Student: The target is a DUF2226 domain-containing protein from Stygiolobus: MVELKNDERIFRFVMKFIELREKLGDNLIKVTLEENKNEIVVYVRDKVDFTIDSVKFKSIKEELKEKLTQINGVRKVIFEENKVKVFVDKIYPELFETVSVTVYEIGKEFGEEIEWEIEEIT

The starting nanobody, numbered sequentially along its chain, is: QVQLQESGGGLVQAGGSLRLSCAASGTFFFILSMGWYRQAPGKERELVASIIIPGKTNYADSVKGRFTISRDNAKNTVYLQMNSLKPEDTAVYYCAVEVLKDDDFLDMYRYWGQGTQVTVSS

Computed backbone of the complex, before any changes:
Amino acid sequence: MVELKNDERIFRFVMKFIELREKLGDNLIKVTLEENKNEIVVYVRDKVDFTIDSVKFKSIKEELKEKLTQINGVRKVIFEENKVKVFVDKIYPELFETVSVTVYEIGKEFGEEIEWEIEEIT
Amino acid sequence: QVQLQESGGGLVQAGGSLRLSCAASGTFFFILSMGWYRQAPGKERELVASIIIPGKTNYADSVKGRFTISRDNAKNTVYLQMNSLKPEDTAVYYCAVEVLKDDDFLDMYRYWGQGTQVTVSS
Repeated sequence: MVELKNDERIFRFVMKFIELREKLGDNLIKVTLEENKNEIVVYVRDKVDFTIDSVKFKSIKEELKEKLTQINGVRKVIFEENKVKVFVDKIYPELFETVSVTVYEIGKEFGEEIEWEIEEIT
Repeated sequence: QVQLQESGGGLVQAGGSLRLSCAASGTFFFILSMGWYRQAPGKERELVASIIIPGKTNYADSVKGRFTISRDNAKNTVYLQMNSLKPEDTAVYYCAVEVLKDDDFLDMYRYWGQGTQVTVSS
């Protein structure tokens, strides 16, 4: 089982994980250490209103909103529980595919399956 | 990659006791935490108890003093001893584990059991 005494990197990660779980509860999706190991990236559902030294937060809802609203033809993005609704001017195959790929890529980054719908604005 | 086998749920009269078990198997480097969540019909899932290491346990206020979480690292198994059960404890109880998949990239992943029904009758 354990090399915690002999691997300071793992020990520091575990201690940081304990702190993050206590502060974030169920908002916490996952925690990763960047390749250069200078920064911990914490993936959350809703954005947080605090900071932690050497921690970068990424919110799945903020990423979805930012990325989806940048797609030409997307006018509004609404979140309902675990579903994202994407409102567009008109549904056509290329737009649908772009939205689909965008949602999939964000889901892959966060390790989450994202339910989504697309609708035309009336 | 990680499979969870839950057991121990069922029907019990108020004041009674149940012991839930959850064994983790599969491919992983290190189990960071193990815990239990519950969800009653029409309510959001809530944390019941979690354990990272001996001495680092967390309990929902509603179960403190009545429930005890423990962990057998040799068997990769977590237990929830539930005493003095109340009708309000009726819910589906889900085992959850958080793991590191390898020691080079410290990425945390969470896995869920399928759930076990606990019903407390008065």

Tutor: All structures and binding outcomes here are computed, not measured.

Student: Trial 1 makes D103A and D107E in the binder's CDR3. D103 has a backbone hydrogen bond to target R9, and D107 rests against target T32. What happens?

Tutor: Predicted affinity increases greatly, and this becomes the running best. A103 keeps the backbone bond, while E107 reaches target K30 and hydrogen-bonds to T32. Glutamate's extra length may suit this strand, though neither change is tested alone.

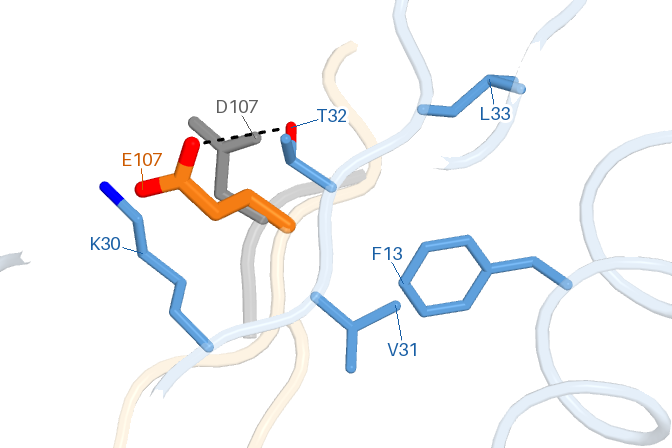
D107E beside target K30 and T32, with the old side chain gray, the new one orange and target residues blue. Each close-up shows one of several predicted models, with close polar atoms joined by dashes; the text follows the consensus of the predictions, so the two can differ.

Student: Trial 2 tries L106I and R110L. Binder L106 nestles among target R9, I10, F13 and L33. Binder R110 bonds to the backbone of target L28, near the like charges of R21 and R45.

Tutor: The modelled interaction gets much weaker, and the binder cannot be placed reliably. Leucine's shape or arginine's hydrogen bond may matter more than relieving repulsion.

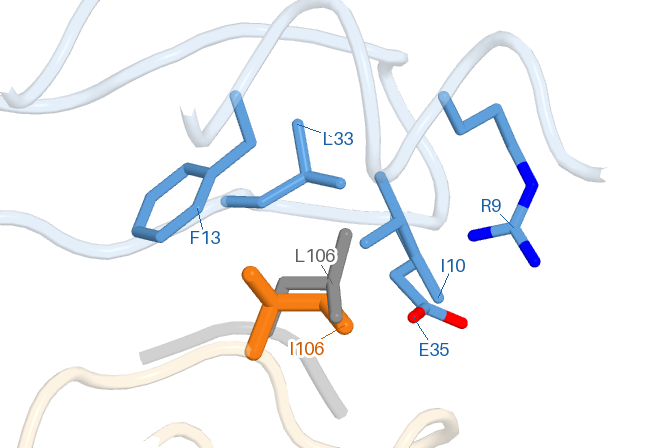
L106I among target R9, I10, F13 and L33.

Student: What about L32F and F105R in trial 3? Binder L32, in CDR1, touches target F17, while F105 only grazes target T32.

Tutor: This is expected to be a far weaker binder. F32 spreads over target V14, F17 and I18, while binder I53 loses V14 and I18. The ring may be crowding out CDR2.

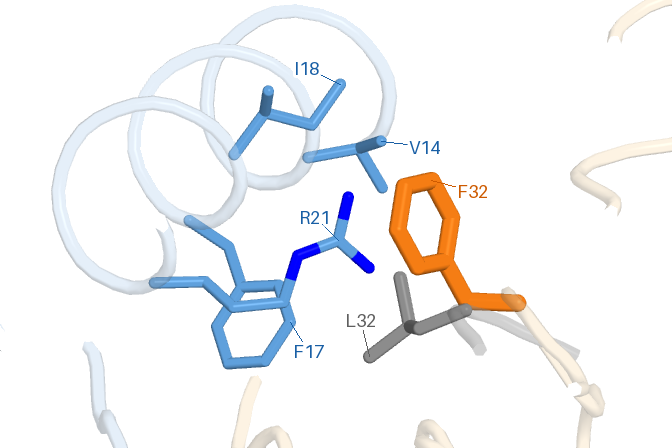
L32F with target V14, F17 and I18.

Student: Trial 4 pairs A103R, at the backbone bond to target R9, with F105S, at the faint contact with target T32.

Tutor: The pair is expected to hurt. R103 keeps the bond and touches target I10, but binder D104 loses its backbone bond to R9. A positive charge beside that arginine may be unfavorable.

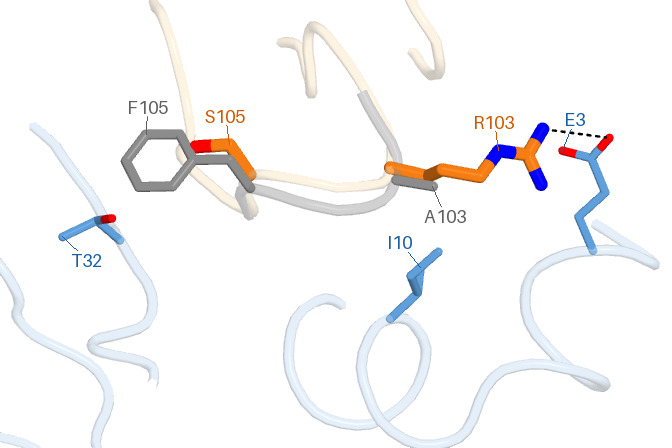
A103R and F105S with target E3, I10 and T32.

Student: Trial 5 makes E107Q and R110M, where the binder holds target K30, T32 and the L28 backbone. How does it fare?

Tutor: Predicted affinity decreases sharply, leaving no dependable picture of the complex. Both trials replacing R110 fare badly, hinting that it is useful, but each includes another change.

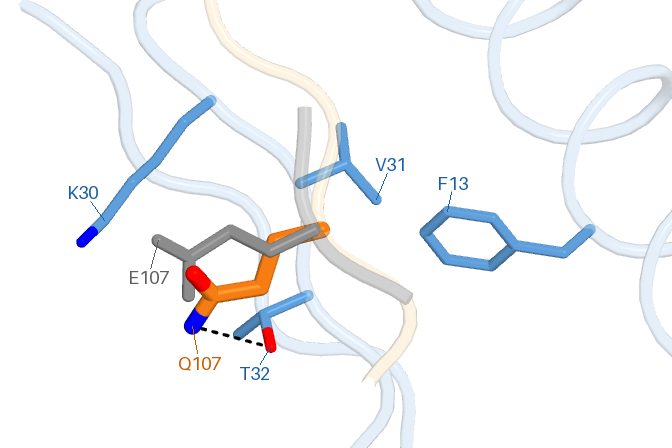
E107Q near target K30, V31 and T32.

Student: Trial 6 combines I52E and L106A. Binder I52, in CDR2, leans on target R21, and L106 fills the pocket by target F13.

Tutor: These changes are expected to reduce affinity greatly, and the binder's position becomes uncertain. Alanine probably leaves the pocket underfilled, whatever attraction glutamate might offer R21.

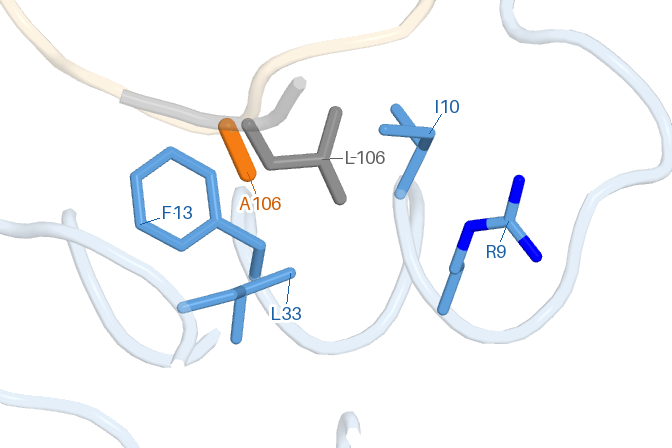
L106A with target R9, I10, F13 and L33.

Student: In trial 7, L106K alters that pocket residue, and F30D replaces a CDR1 ring touching target L4. What follows?

Tutor: The modelled interaction gets far weaker, with no trustworthy binding arrangement. Both changes put charges at greasy contacts, where shedding water is likely costly.

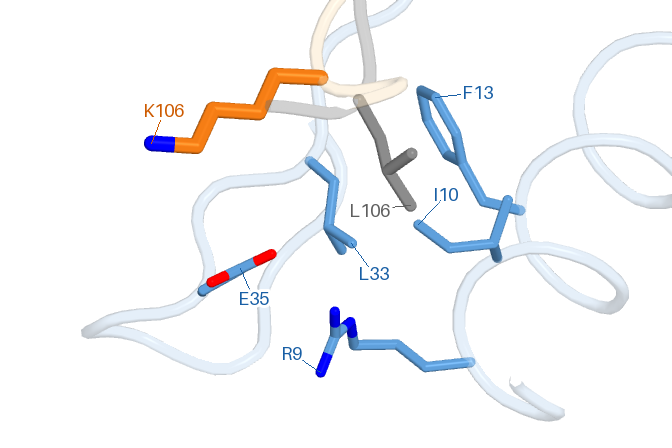
L106K amid target R9, I10, F13 and L33.

Student: Trial 8 brings F29W, L32H and L106T. The old residues touch target I10, F17 and the F13 pocket, respectively.

Tutor: A much weaker binder is expected. Its placement is too uncertain to read contacts, but histidine and threonine may be too polar for these surfaces.

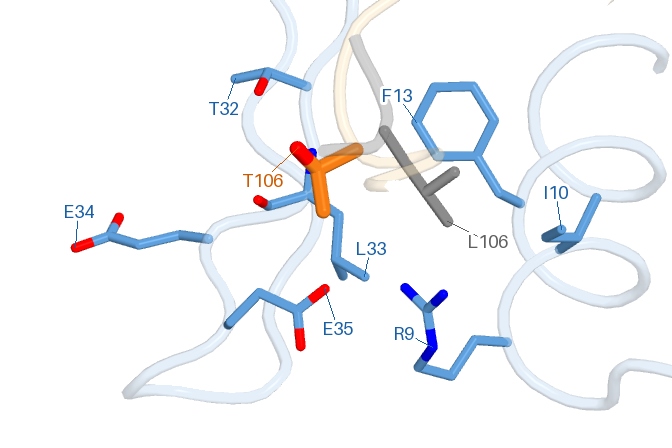
L106T laid onto the earlier design's pose, with target R9, I10, F13 and L33.

Student: And trial 9, with F30V and I52Y, where the binder meets target L4 and R21?

Tutor: Predicted affinity is about unchanged, so the running best still comes from trial 1. V30 keeps target L4, and Y52 touches target R21 and E22. Both positions seem to allow some variation in size.

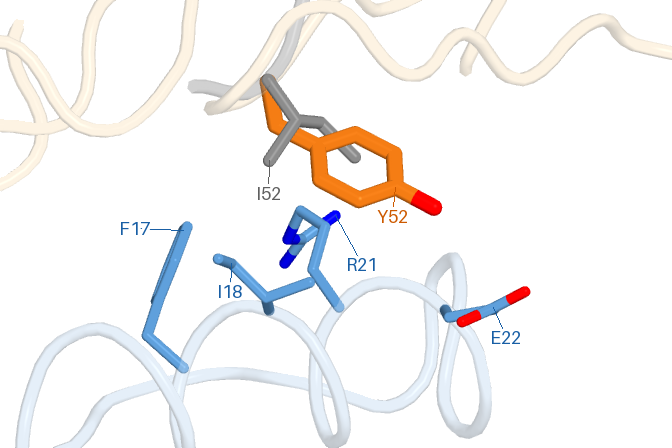
I52Y beside target I18, R21 and E22.

Student: Trial 10 makes S33V, E98Q and D104G. Binder S33 skims target F17, E98 touches F17 and forms a salt bridge with target R21, and D104 has a backbone bond to target R9.

Tutor: Together they are expected to hurt considerably. V33 reaches R21, but Q98 trades the salt bridge for a hydrogen bond, and G104 loses R9. Those losses, or glycine's flexibility, could be responsible.

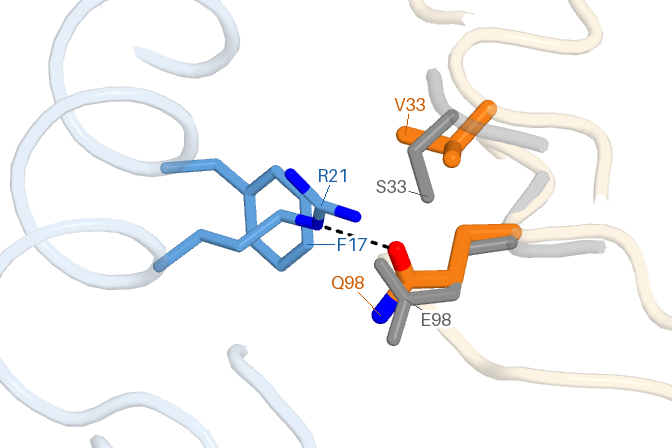
E98Q and S33V with target F17 and R21.

Student: Trial 11 tries L100Y and L106P. Both binder leucines lie against target F13.

Tutor: Predicted affinity decreases steeply, and no reliable complex emerges. Proline lacks an amide hydrogen and restricts the backbone, so it may disrupt this position's backbone pairing with target L33.

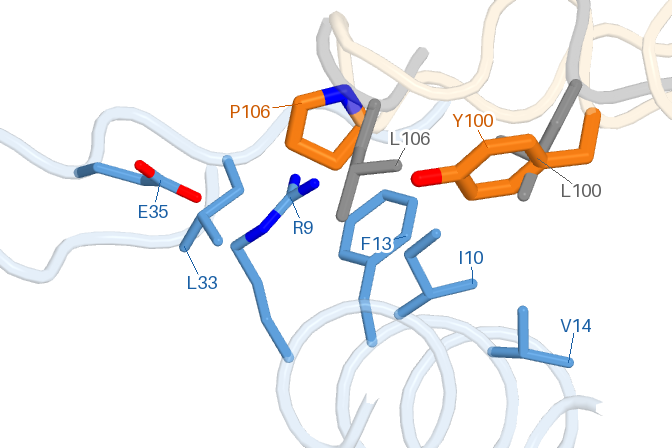
L106P and L100Y around target I10, F13, V14 and L33.

Student: Trial 12 combines L32M, E98W and M108I. All three old residues touch target F17. E98 also pairs with target R21, and M108 bonds backbone to backbone with target V31.

Tutor: The modelled interaction gets stronger, giving a new running best. W98 gives up the salt bridge but covers target F17, R21, L28 and I29. M32 adds target V14, and I108 adds target F13 while keeping its backbone bond. Broader hydrophobic contact probably outweighs the lost charge pair.

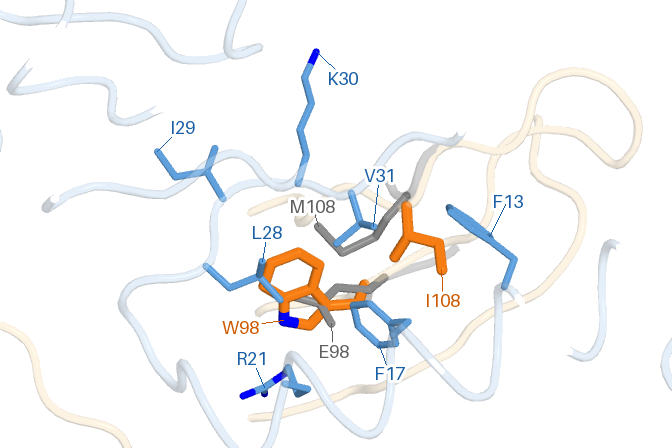
M108I and E98W with target F13, F17, R21, L28 and I29.

Student: Trial 13 makes F30L, E107D and Y109P. Binder F30 touches target L4, and E107 now forms a salt bridge with target K30. Y109 lies against target K30 and G111, bonding to the latter's backbone.

Tutor: This set is expected to reduce affinity severely, and the binding geometry is unresolved. Proline removes tyrosine's ring and may distort the loop, while aspartate may fall short of K30.

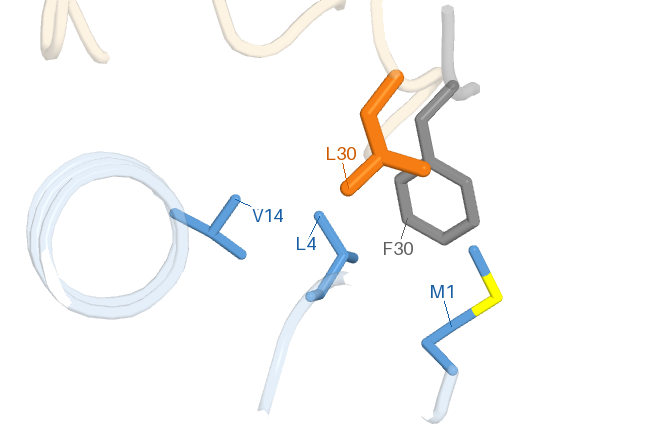
F30L laid onto the earlier design's pose, with target M1, L4 and V14.

Student: What of M32L and S33F in trial 14? Binder M32 contacts target V14 and F17, while S33 just brushes target R21.

Tutor: They are expected to enhance affinity, and both enter the running best. L32 keeps the same partners, F33 rests on R21, and binder Y37 gains a hydrogen bond to R21 as W98 loses contact with it. An aromatic ring against arginine is a plausible source of the gain.

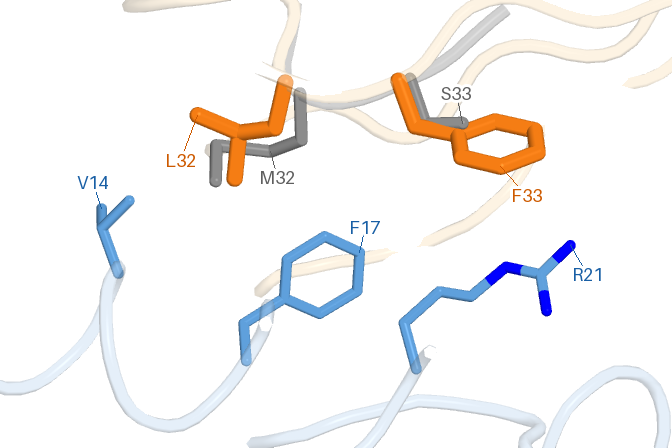
M32L and S33F with target V14, F17 and R21.

Student: Trial 15 tries P54G and I108M. Binder P54 touches target M1, and I108 contacts target F13 and F17 and bonds to V31.

Tutor: The modelled interaction is about as strong as before, so the running best stays. G54 hardly reaches M1, while M108 keeps all of isoleucine's partners. Either hydrophobic residue seems to serve at 108.

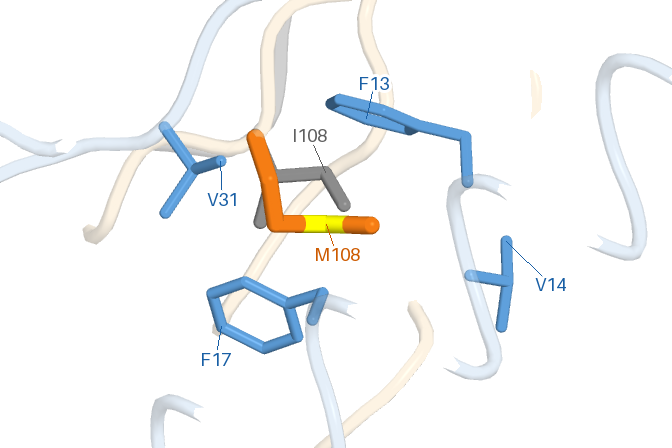
I108M beside target F13, F17 and V31.

Student: Trial 16 pairs F30I with L106S. Binder F30 now touches target E3 and L4, and L106 still occupies its pocket.

Tutor: Predicted affinity decreases. I30 makes no lasting contact, and S106 retains only the backbone bond to target L33. Backbone pairing apparently cannot make up for lost side-chain packing.

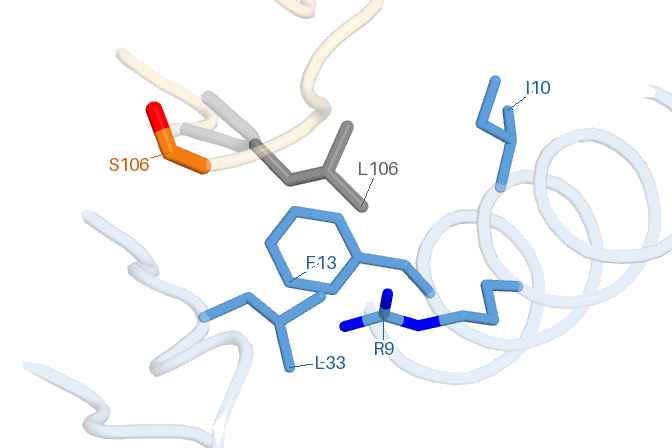
L106S among target R9, I10, F13 and L33.

Student: Trial 17 makes L32F, A103D and I108M. Binder L32 touches target V14 and F17, A103 bonds to target R9, and I108 meets target F13, F17 and V31.

Tutor: The result is expected to be a much weaker binder. F32 exchanges F17 for target L4, and D103 loses the backbone bond. M108 keeps its contacts and appears tolerated in trial 15, so suspicion falls on the other two changes.

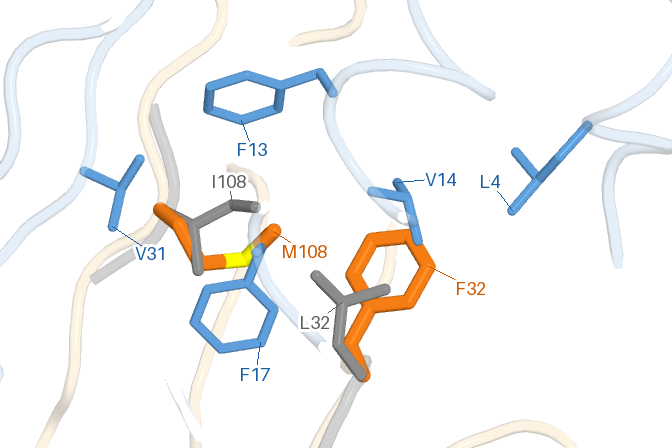
I108M and L32F with target L4, F13, V14 and F17.

Student: Which design is best overall?

Tutor: The one from trial 14, with predicted affinity far above the start. It carries S33F, E98W, D103A, D107E and M108I: QVQLQESGGGLVQAGGSLRLSCAASGTFFFILFMGWYRQAPGKERELVASIIIPGKTNYADSVKGRFTISRDNAKNTVYLQMNSLKPEDTAVYYCAVWVLKDADFLEIYRYWGQGTQVTVSS

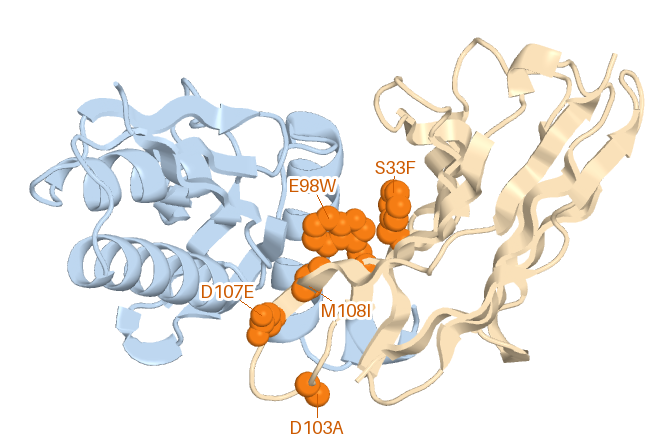
The final complex, with the target pale blue, the binder pale orange and side chains that differ from the start as orange spheres.

Student: What does this target want from a binder?

Tutor: The predictions favor hydrophobic cover over the target helix bearing I10, F13, V14 and F17, plus backbone pairing with the strand at V31 and L33. On the binder, that means leucine at 32, 100 and 106, tryptophan at 98, and isoleucine or methionine at 108. Around this core, they favor F33 against target R21, A103 beside target R9, and E107 and Y109 at target K30.

Binder positions 30 and 52 seem more forgiving. Since the changes come in groups, individual effects remain inferences, but the predictions argue against replacing L106, putting phenylalanine at 32, making 110 hydrophobic, or introducing proline where CDR3 runs along the target strand.